The target is an MmcQ/YjbR family DNA-binding protein from Microbacteriaceae.

Target sequence: MDDGVVERFLEGLAGAGAGFPFGEGTRVWKVGGKVFALETERFGRPVVSVKALPENVVHVVAGVDGIAPGYHLNKKHWVTVDAGGIVEPGLVLELIEESHAIVVASLPRRLRLTLDGTATGSLNGDR

Starting minibinder sequence: SAAELEAALEALLRLPPSTTEDEQEEAIYQVIKSFGVFEGSDDAMLEAFGMALRVDKEREAAR

The predicted pose of the binder on its target:
């Protein structure tokens, strides 16, 4: 999958912002101050680590080639997903979106409402 | 401090090459606890991740 597709998808998620706290090799994505995705490299391949519900972690790690327990992350709550073509592209994006939703659901209500307003605010249509 | 961090990294680099990823990550979490970072926070998670990345890169360079 094109590296630009994953990055554009991440940029489009409500309240998503990126930084490089470890230098250029790892991009960390946050919403409401909480981490929901980490883009990095393993064995020369692009990977994205995302949060998932524990039962889904077990399911996708066991059932999908290219998905492993979270690389250097809590393995009950995180998976690492090959973004270089091994994992079906739609699934990569779905897992990213689910991680964002999990983290958003954990935010204080005022922050959640601000994110909903931002997403619906574009419906105001300027005209 | 920087000196304490460097000593911790050197100790982590002395782990045997046969050390599993899980064992390496456990050792890193013990180091992070000795610096007083709270477990379960995003700060602790990012510190552990960053230290693990440094260890991986230095061990690859030493091969």
């Amino acid at each position: 999958m094109d590296d630009g597709v994953v990055e554009r998808f991440l940029e489009g998620l409500a309240g998503a912002g990126a930084g490089f706290p470890f230098g250029e090799g790892t991009r960390v994505w946050k919403v409401g101050g909480k981490v929901f995705a980490l883009e990095t490299e393993r064995f020369g391949r692009p990977v994205v680590s995302v949060k998932a519900l524990p039962e889904n972690v077990v399911h996708v790690v066991a059932g999908v080639d290219g998905i492993a327990p979270g690389y250097h992350l809590n393995k009950k709550h995180w998976v690492t997903v090959d973004a270089g073509g091994i994992v079906e592209p739609g699934l990569v994006l779905e897992l990213i979106e689910e991680s964002h939703a999990i983290v958003v659901a954990s935010l204080p209500r005022r922050l959640r409402l601000t994110l909903d307003g931002t997403a619906t605010g574009s419906l105001n249509g300027d005209r | 401090s920087a000196a304490e961090l460097e000593a911790a990294l050197e100790a982590l680099l002395r782990l045997p090459p046969s050390t599993t990823e899980d064992e390496q990550e456990e050792a890193i979490y013990q180091v992070i606890k000795s610096f007083g970072v709270f477990e379960g926070s995003d700060d602790a998670m990012l510190e552990a991740f960053g230290m693990a990345l440094r260890v991986d890169k230095e061990r690859e360079a030493a091969r």

The structures and binding effects described here, however plausible, are computed rather than measured.

## Variant 1: D42W

With D42W, the binder is expected to bind far less tightly. Binder Asp42, in helix 3, lies against target Val35 and hydrogen-bonds to its backbone, whereas the tryptophan variant cannot be placed reliably. A bulky indole probably cannot stand in for this small hydrogen-bond acceptor. The starting design remains the parent sequence.

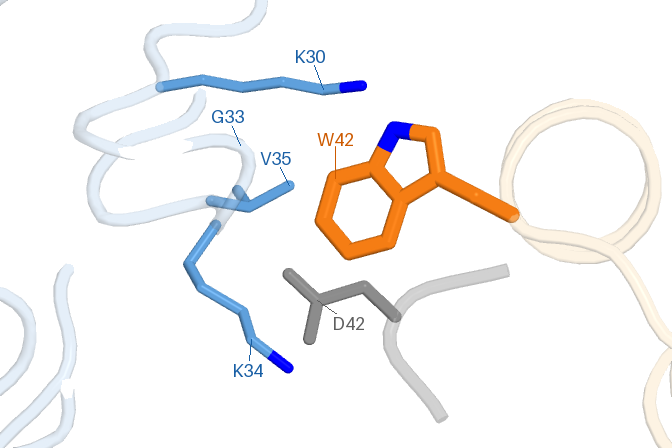
D42W overlaid on the earlier pose near target Lys30, Lys34 and Val35, with the old side chain gray, the new one orange and target residues blue. The close-ups each come from a single predicted structure, whose polar contacts are dashed; the description keeps to bonds found in a majority of the models.

## Variant 2: F49D

In our calculations, F49D is predicted to weaken binding greatly. Binder Phe49, in helix 3, nestles among target Phe22, Thr26, Leu38, His72 and Leu73. With aspartate, no dependable binding mode emerges, likely because a short, charged side chain suits this largely hydrophobic patch poorly. Phe49 stays.

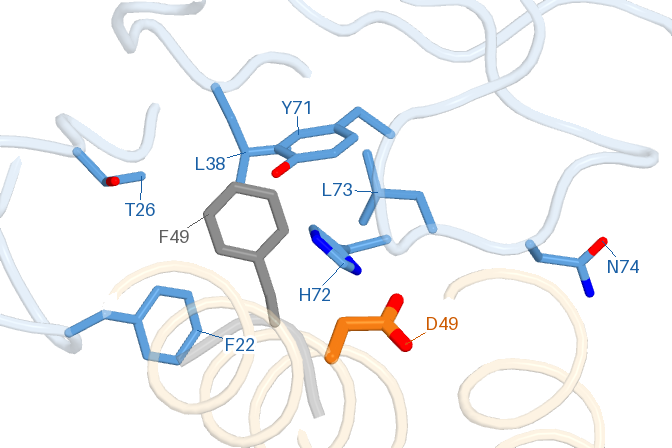
F49D among target Phe22, Thr26, Leu38, His72 and Leu73.

## Variant 3: A8E

Adding A8E to the binder should make predicted binding much tighter. Neither residue at this helix 1 position keeps contact with the target, but the contacts of helix 2 change. Binder Glu21 moves from target His72 to Phe43, and binder Ile28 now meets His72. Binder Glu25 gains packing against target Tyr71 while losing its packing and side-chain hydrogen bond with His72. How the substitution causes this is unclear. A8E enters the parent sequence.

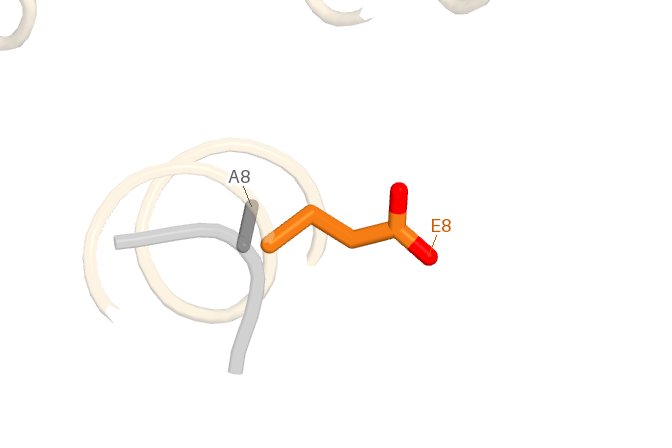
A8E with the old binder overlaid on the new pose and no target residue close enough to draw.

## Variant 4: I28V+F49Y

After I28V+F49Y, the modelled interaction is essentially undisturbed. The smaller Val28 in binder helix 2 still reaches target His72, and binder Tyr49 keeps the parent's contacts with target Phe22, Leu38, His72 and Leu73. Both conservative substitutions appear tolerated, but neither is carried forward from this variant.

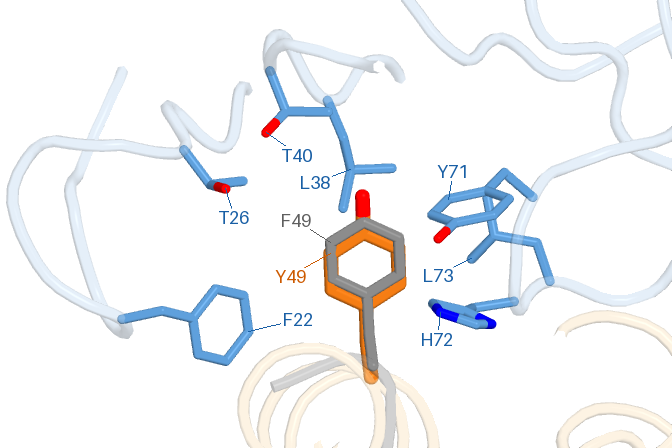
F49Y beside target Phe22, Leu38, His72 and Leu73.

## Variant 5: I32V

Under I32V, the interface is predicted to become neither stronger nor weaker. Binder Ile32, in helix 2, only grazes target His72, and valine makes no lasting contact. Binder Glu25 meanwhile regains packing against His72. The lost methyl group seems to matter little, and the parent sequence stands.

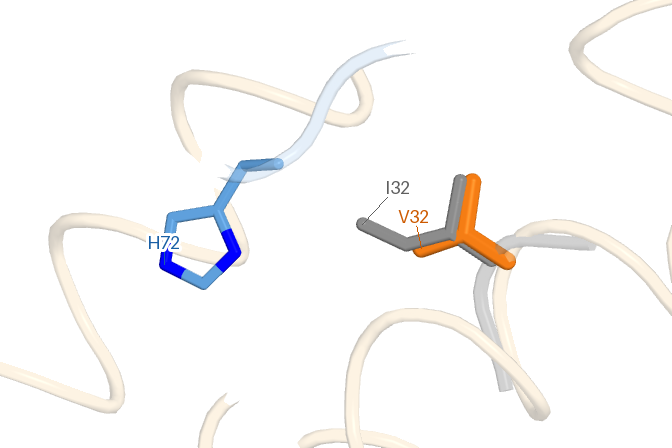
I32V near target His72.

## Variant 6: I28H+F38Y

The predicted consequence of I28H+F38Y is greatly weakened binding. Binder His28 still rests against target His72. In the binder's loop, Tyr38 keeps the phenylalanine's contacts with target Leu73 and Asn74 and adds hydrogen bonds to the backbone of His72 and Leu73. These contacts do not explain the loss. Burying more polar groups may be costly, but neither substitution can be singled out, and both are dropped.

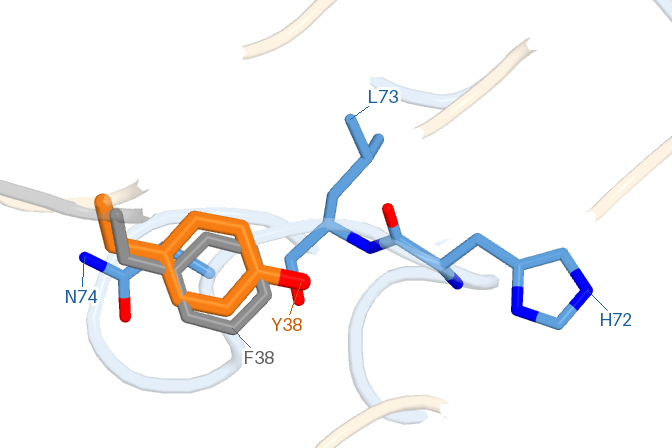
F38Y beside target His72, Leu73 and Asn74.

## Variant 7: T19A+D56E

With T19A+D56E, the binder is expected to bind much less tightly. Binder loop position 19 has no stable target contact before or after. In helix 3, Glu56 retains the aspartate's hydrogen bonds to target Tyr71 and His72 and adds packing against Tyr71, while binder Glu25 and Leu53 gain contacts with His72. The added contacts leave the decline unexplained, and the pair is discarded.

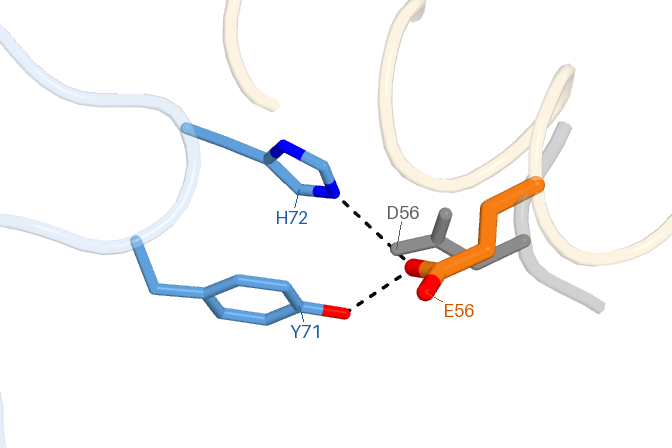
D56E next to target Tyr71 and His72.

## Variant 8: I28V+M45D

Our calculations predict that I28V+M45D weakens binding sharply. Binder Met45, in helix 3, lies against target Val35, Leu73 and Trp78. Aspartate touches and hydrogen-bonds to Trp78 but gives up the aliphatic partners. Binder Asp42 also loses its bond to the Val35 backbone, and Val28 no longer holds target His72. Since I28V is tolerated in variant 4, a charge in this hydrophobic site is the likelier cause. Neither substitution is kept.

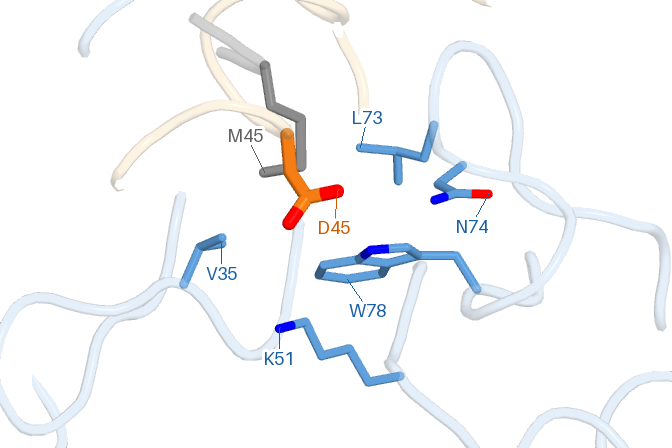
M45D near target Val35, Leu73 and Trp78.

## Variant 9: S1M

Adding S1M should make essentially no difference to predicted binding. Neither serine nor methionine at the binder's N-terminus engages the target, so the added hydrophobic surface presumably has no partner. Ser1 stays.

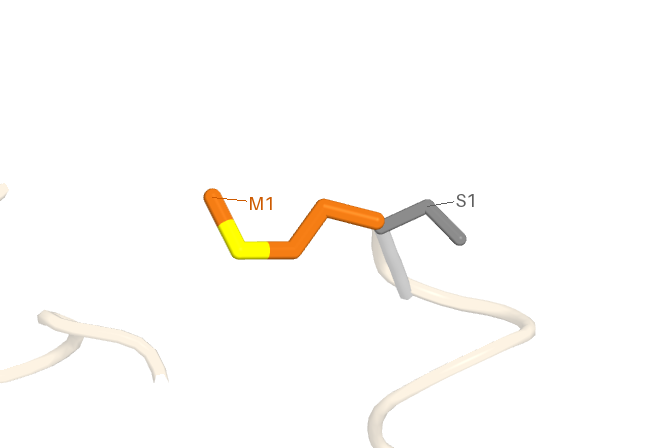
S1M, with no target residue near enough to show.

## Variant 10: E10K+F49Y

Due to E10K+F49Y, the modelled interaction is reinforced. Binder position 10, in helix 1, reverses its charge without forming a steady target contact, and Tyr49 meets the same target residues as phenylalanine. Binder Glu25 gains a hydrogen bond to target His72 and packing against His72 and Lys75. F49Y brings no gain alongside I28V in variant 4, which hints at an indirect effect of Lys10. Both substitutions join the parent sequence.

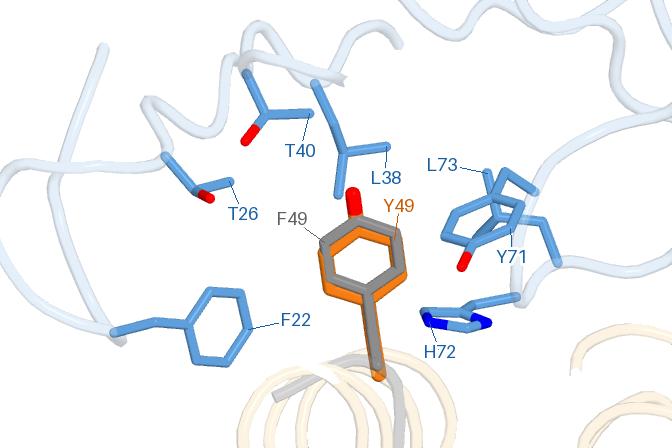
F49Y surrounded by target Phe22, Leu38, His72 and Leu73.

## Variant 11: L53Y

Under L53Y, the interface is predicted to become weaker. Binder Leu53, in helix 3, leans on target Phe22, whereas tyrosine meets Gly25 instead. The larger ring probably fits poorly beside Phe22, and glycine offers little surface in exchange. Leu53 is retained.

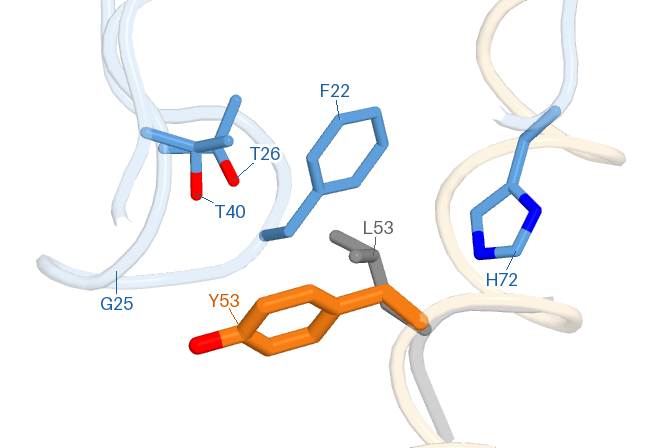
L53Y near target Phe22, Gly25 and Thr26.

## Variant 12: D56W

The computed consequence of D56W is roughly preserved binding. Binder Asp56 hydrogen-bonds to target Tyr71 and His72, while tryptophan packs against both and against Phe43. Binder Ile32 also gains contact with His72, and binder Tyr49 hydrogen-bonds to target Arg42. The new contacts plausibly offset the lost bonds. The parent sequence keeps Asp56.

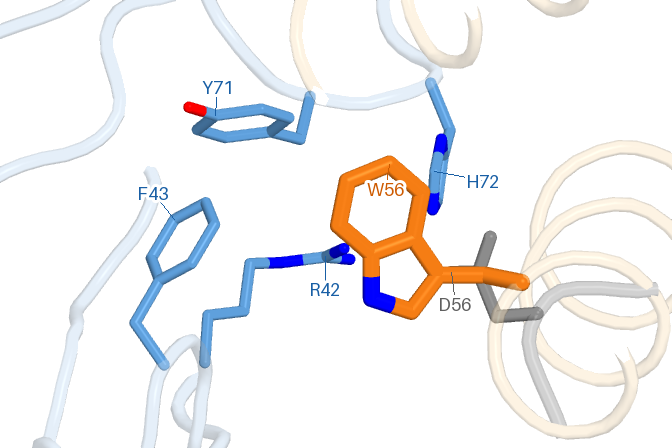
D56W beside target Arg42, Phe43, Tyr71 and His72.

## Variant 13: E25L+Y29H

With E25L+Y29H, both in helix 2, the binder is expected to bind far less tightly. Binder Glu25 hydrogen-bonds to the backbone and side chain of target His72 and forms a salt bridge with Lys75. Leucine can do neither and simply rests against His72 and Leu73. Binder Tyr29 touches Lys75, but histidine has no steady partner, and binder Glu21, Ile28 and Phe38 also lose contacts. Losing the polar anchor is a likely cause, though the substitutions are not tested separately. Both are dropped.

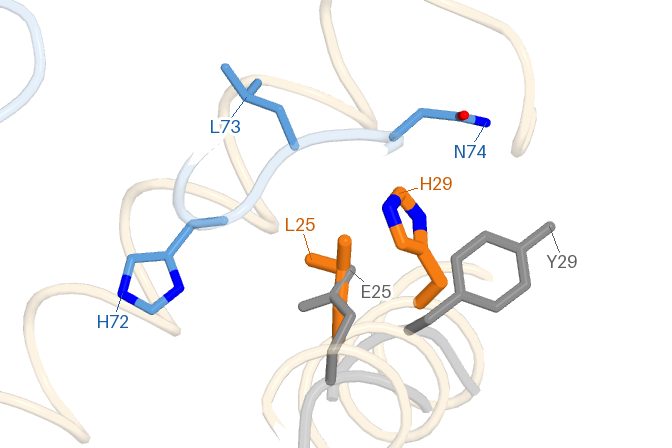
E25L+Y29H with the old binder overlaid on the new pose, near target His72, Leu73 and Asn74.

## Variant 14: D43Y+L53F

In our calculations, D43Y+L53F is predicted to weaken binding. Binder position 43, in helix 3, has no persistent contact either way. Binder Phe53 trades target Phe22 for Gly25, just as tyrosine does, while Tyr49 picks up target Thr26. The repeated trade suggests that aromatic rings suit position 53 poorly, although D43Y may contribute. The parent sequence is unchanged.

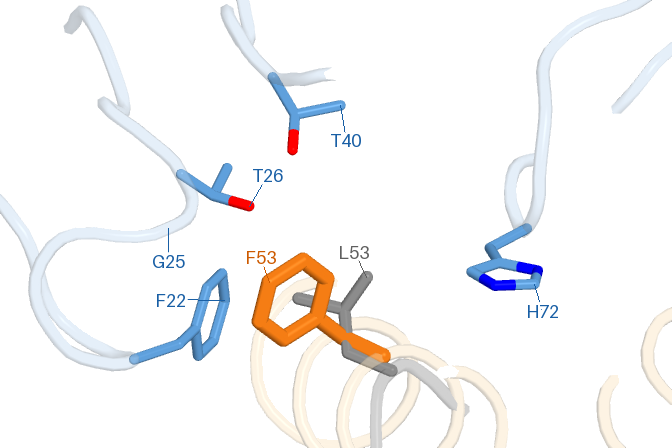
L53F near target Phe22, Gly25 and Thr26.

## Variant 15: Y49F

Introducing Y49F should leave predicted binding about the same. The binder's ring still meets target Phe22, Leu38, His72 and Leu73, and binder Tyr29 gains contact with target Asn74. This reversion suggests that the hydroxyl is dispensable and that E10K matters more in variant 10. Tyr49 stays in the parent sequence.

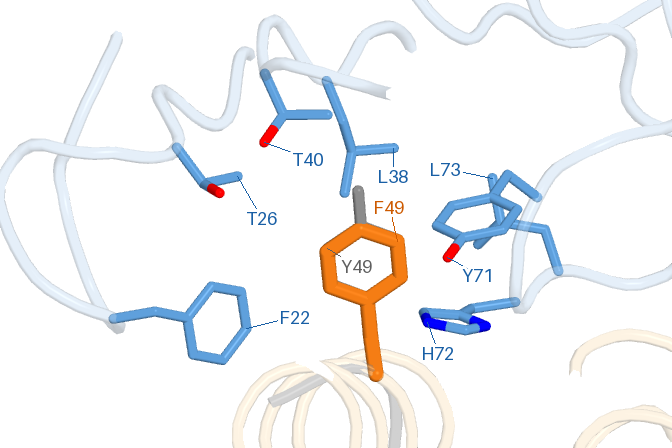
Y49F among target Phe22, Leu38, His72 and Leu73.

## Variant 16: E25D+F38R

Due to E25D+F38R, the modelled interaction is severely undermined. Binder Asp25 keeps the glutamate's contacts, but Arg38 loses the phenylalanine's hold on target Leu73 and Asn74. Binder Tyr29 shifts from target Lys75 to His72, Leu73 and Asn74. Binder Glu21 leaves target Phe43, and binder Asp42 loses its bond to target Val35. Removing the loop's hydrophobic ring may be responsible, though the shorter acid could also pull the binder out of position. Neither is kept.

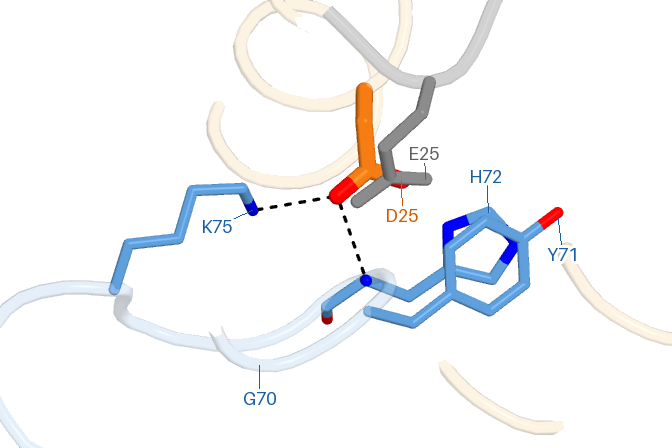
E25D beside target Gly70, Tyr71, His72 and Lys75.

## Variant 17: E21M

Under E21M, the interface is predicted to stay about as strong. Methionine at this binder helix 2 position touches target Phe43 as glutamate does, so that contact seems not to need a charge. Binder Glu25 loses some contacts with target His72 and Lys75 at no evident net cost. Glu21 is retained.

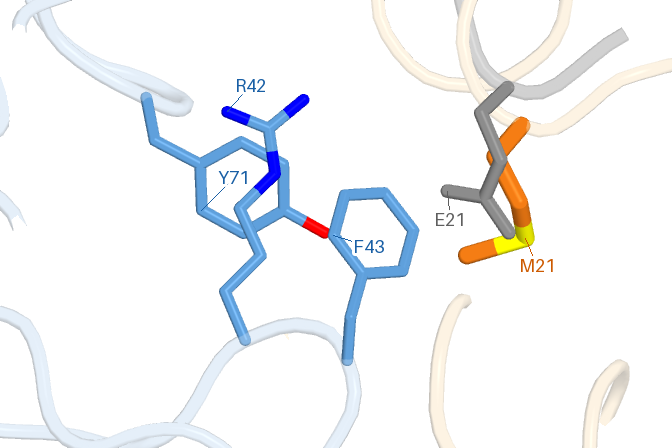
E21M near target Arg42, Phe43 and Tyr71.

## Resulting design

The best design carries A8E+E10K+F49Y. Its interface is modelled with confidence, and it is predicted to bind far better than the starting binder.

Final sequence: SAAELEAELKALLRLPPSTTEDEQEEAIYQVIKSFGVFEGSDDAMLEAYGMALRVDKEREAAR

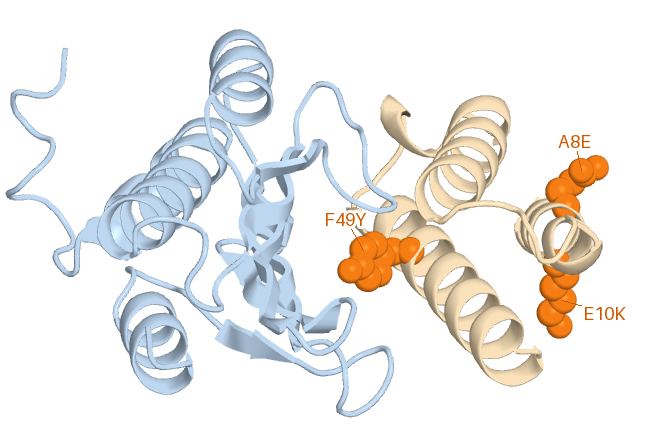
The final complex, with the target pale blue, the binder pale orange and the side chains changed by A8E+E10K+F49Y as orange spheres.

## What the target wants

The predictions favor a hydrophobic face on binder helix 3. Met45 covers target Val35, Leu73 and Trp78, and binder Leu46, never varied, covers target Phe22, Val28 and Val35. Binder position 49 takes phenylalanine or tyrosine, while position 53 does better with leucine against target Phe22. In the binder's loop, Phe38 extends this face to target Leu73 and Asn74.

Around that face, the favored designs keep polar anchors: binder Asp42 on the target's Val35 backbone, and binder Glu25 on target His72 and Lys75, flanked by binder Ile28 and Tyr29. Binder positions 21, 32 and 56 are more permissive, accepting methionine, valine and tryptophan respectively. Glu8, and probably Lys10, in binder helix 1 help without steady target contact.

The predictions argue against aspartate at binder position 49 and probably 45, tryptophan at 42, and aromatic rings at 53. On the weaker evidence of paired substitutions, they also caution against removing the acid at 25 or making 38 more polar. Extra hydrogen bonds alone do not guarantee better predicted binding.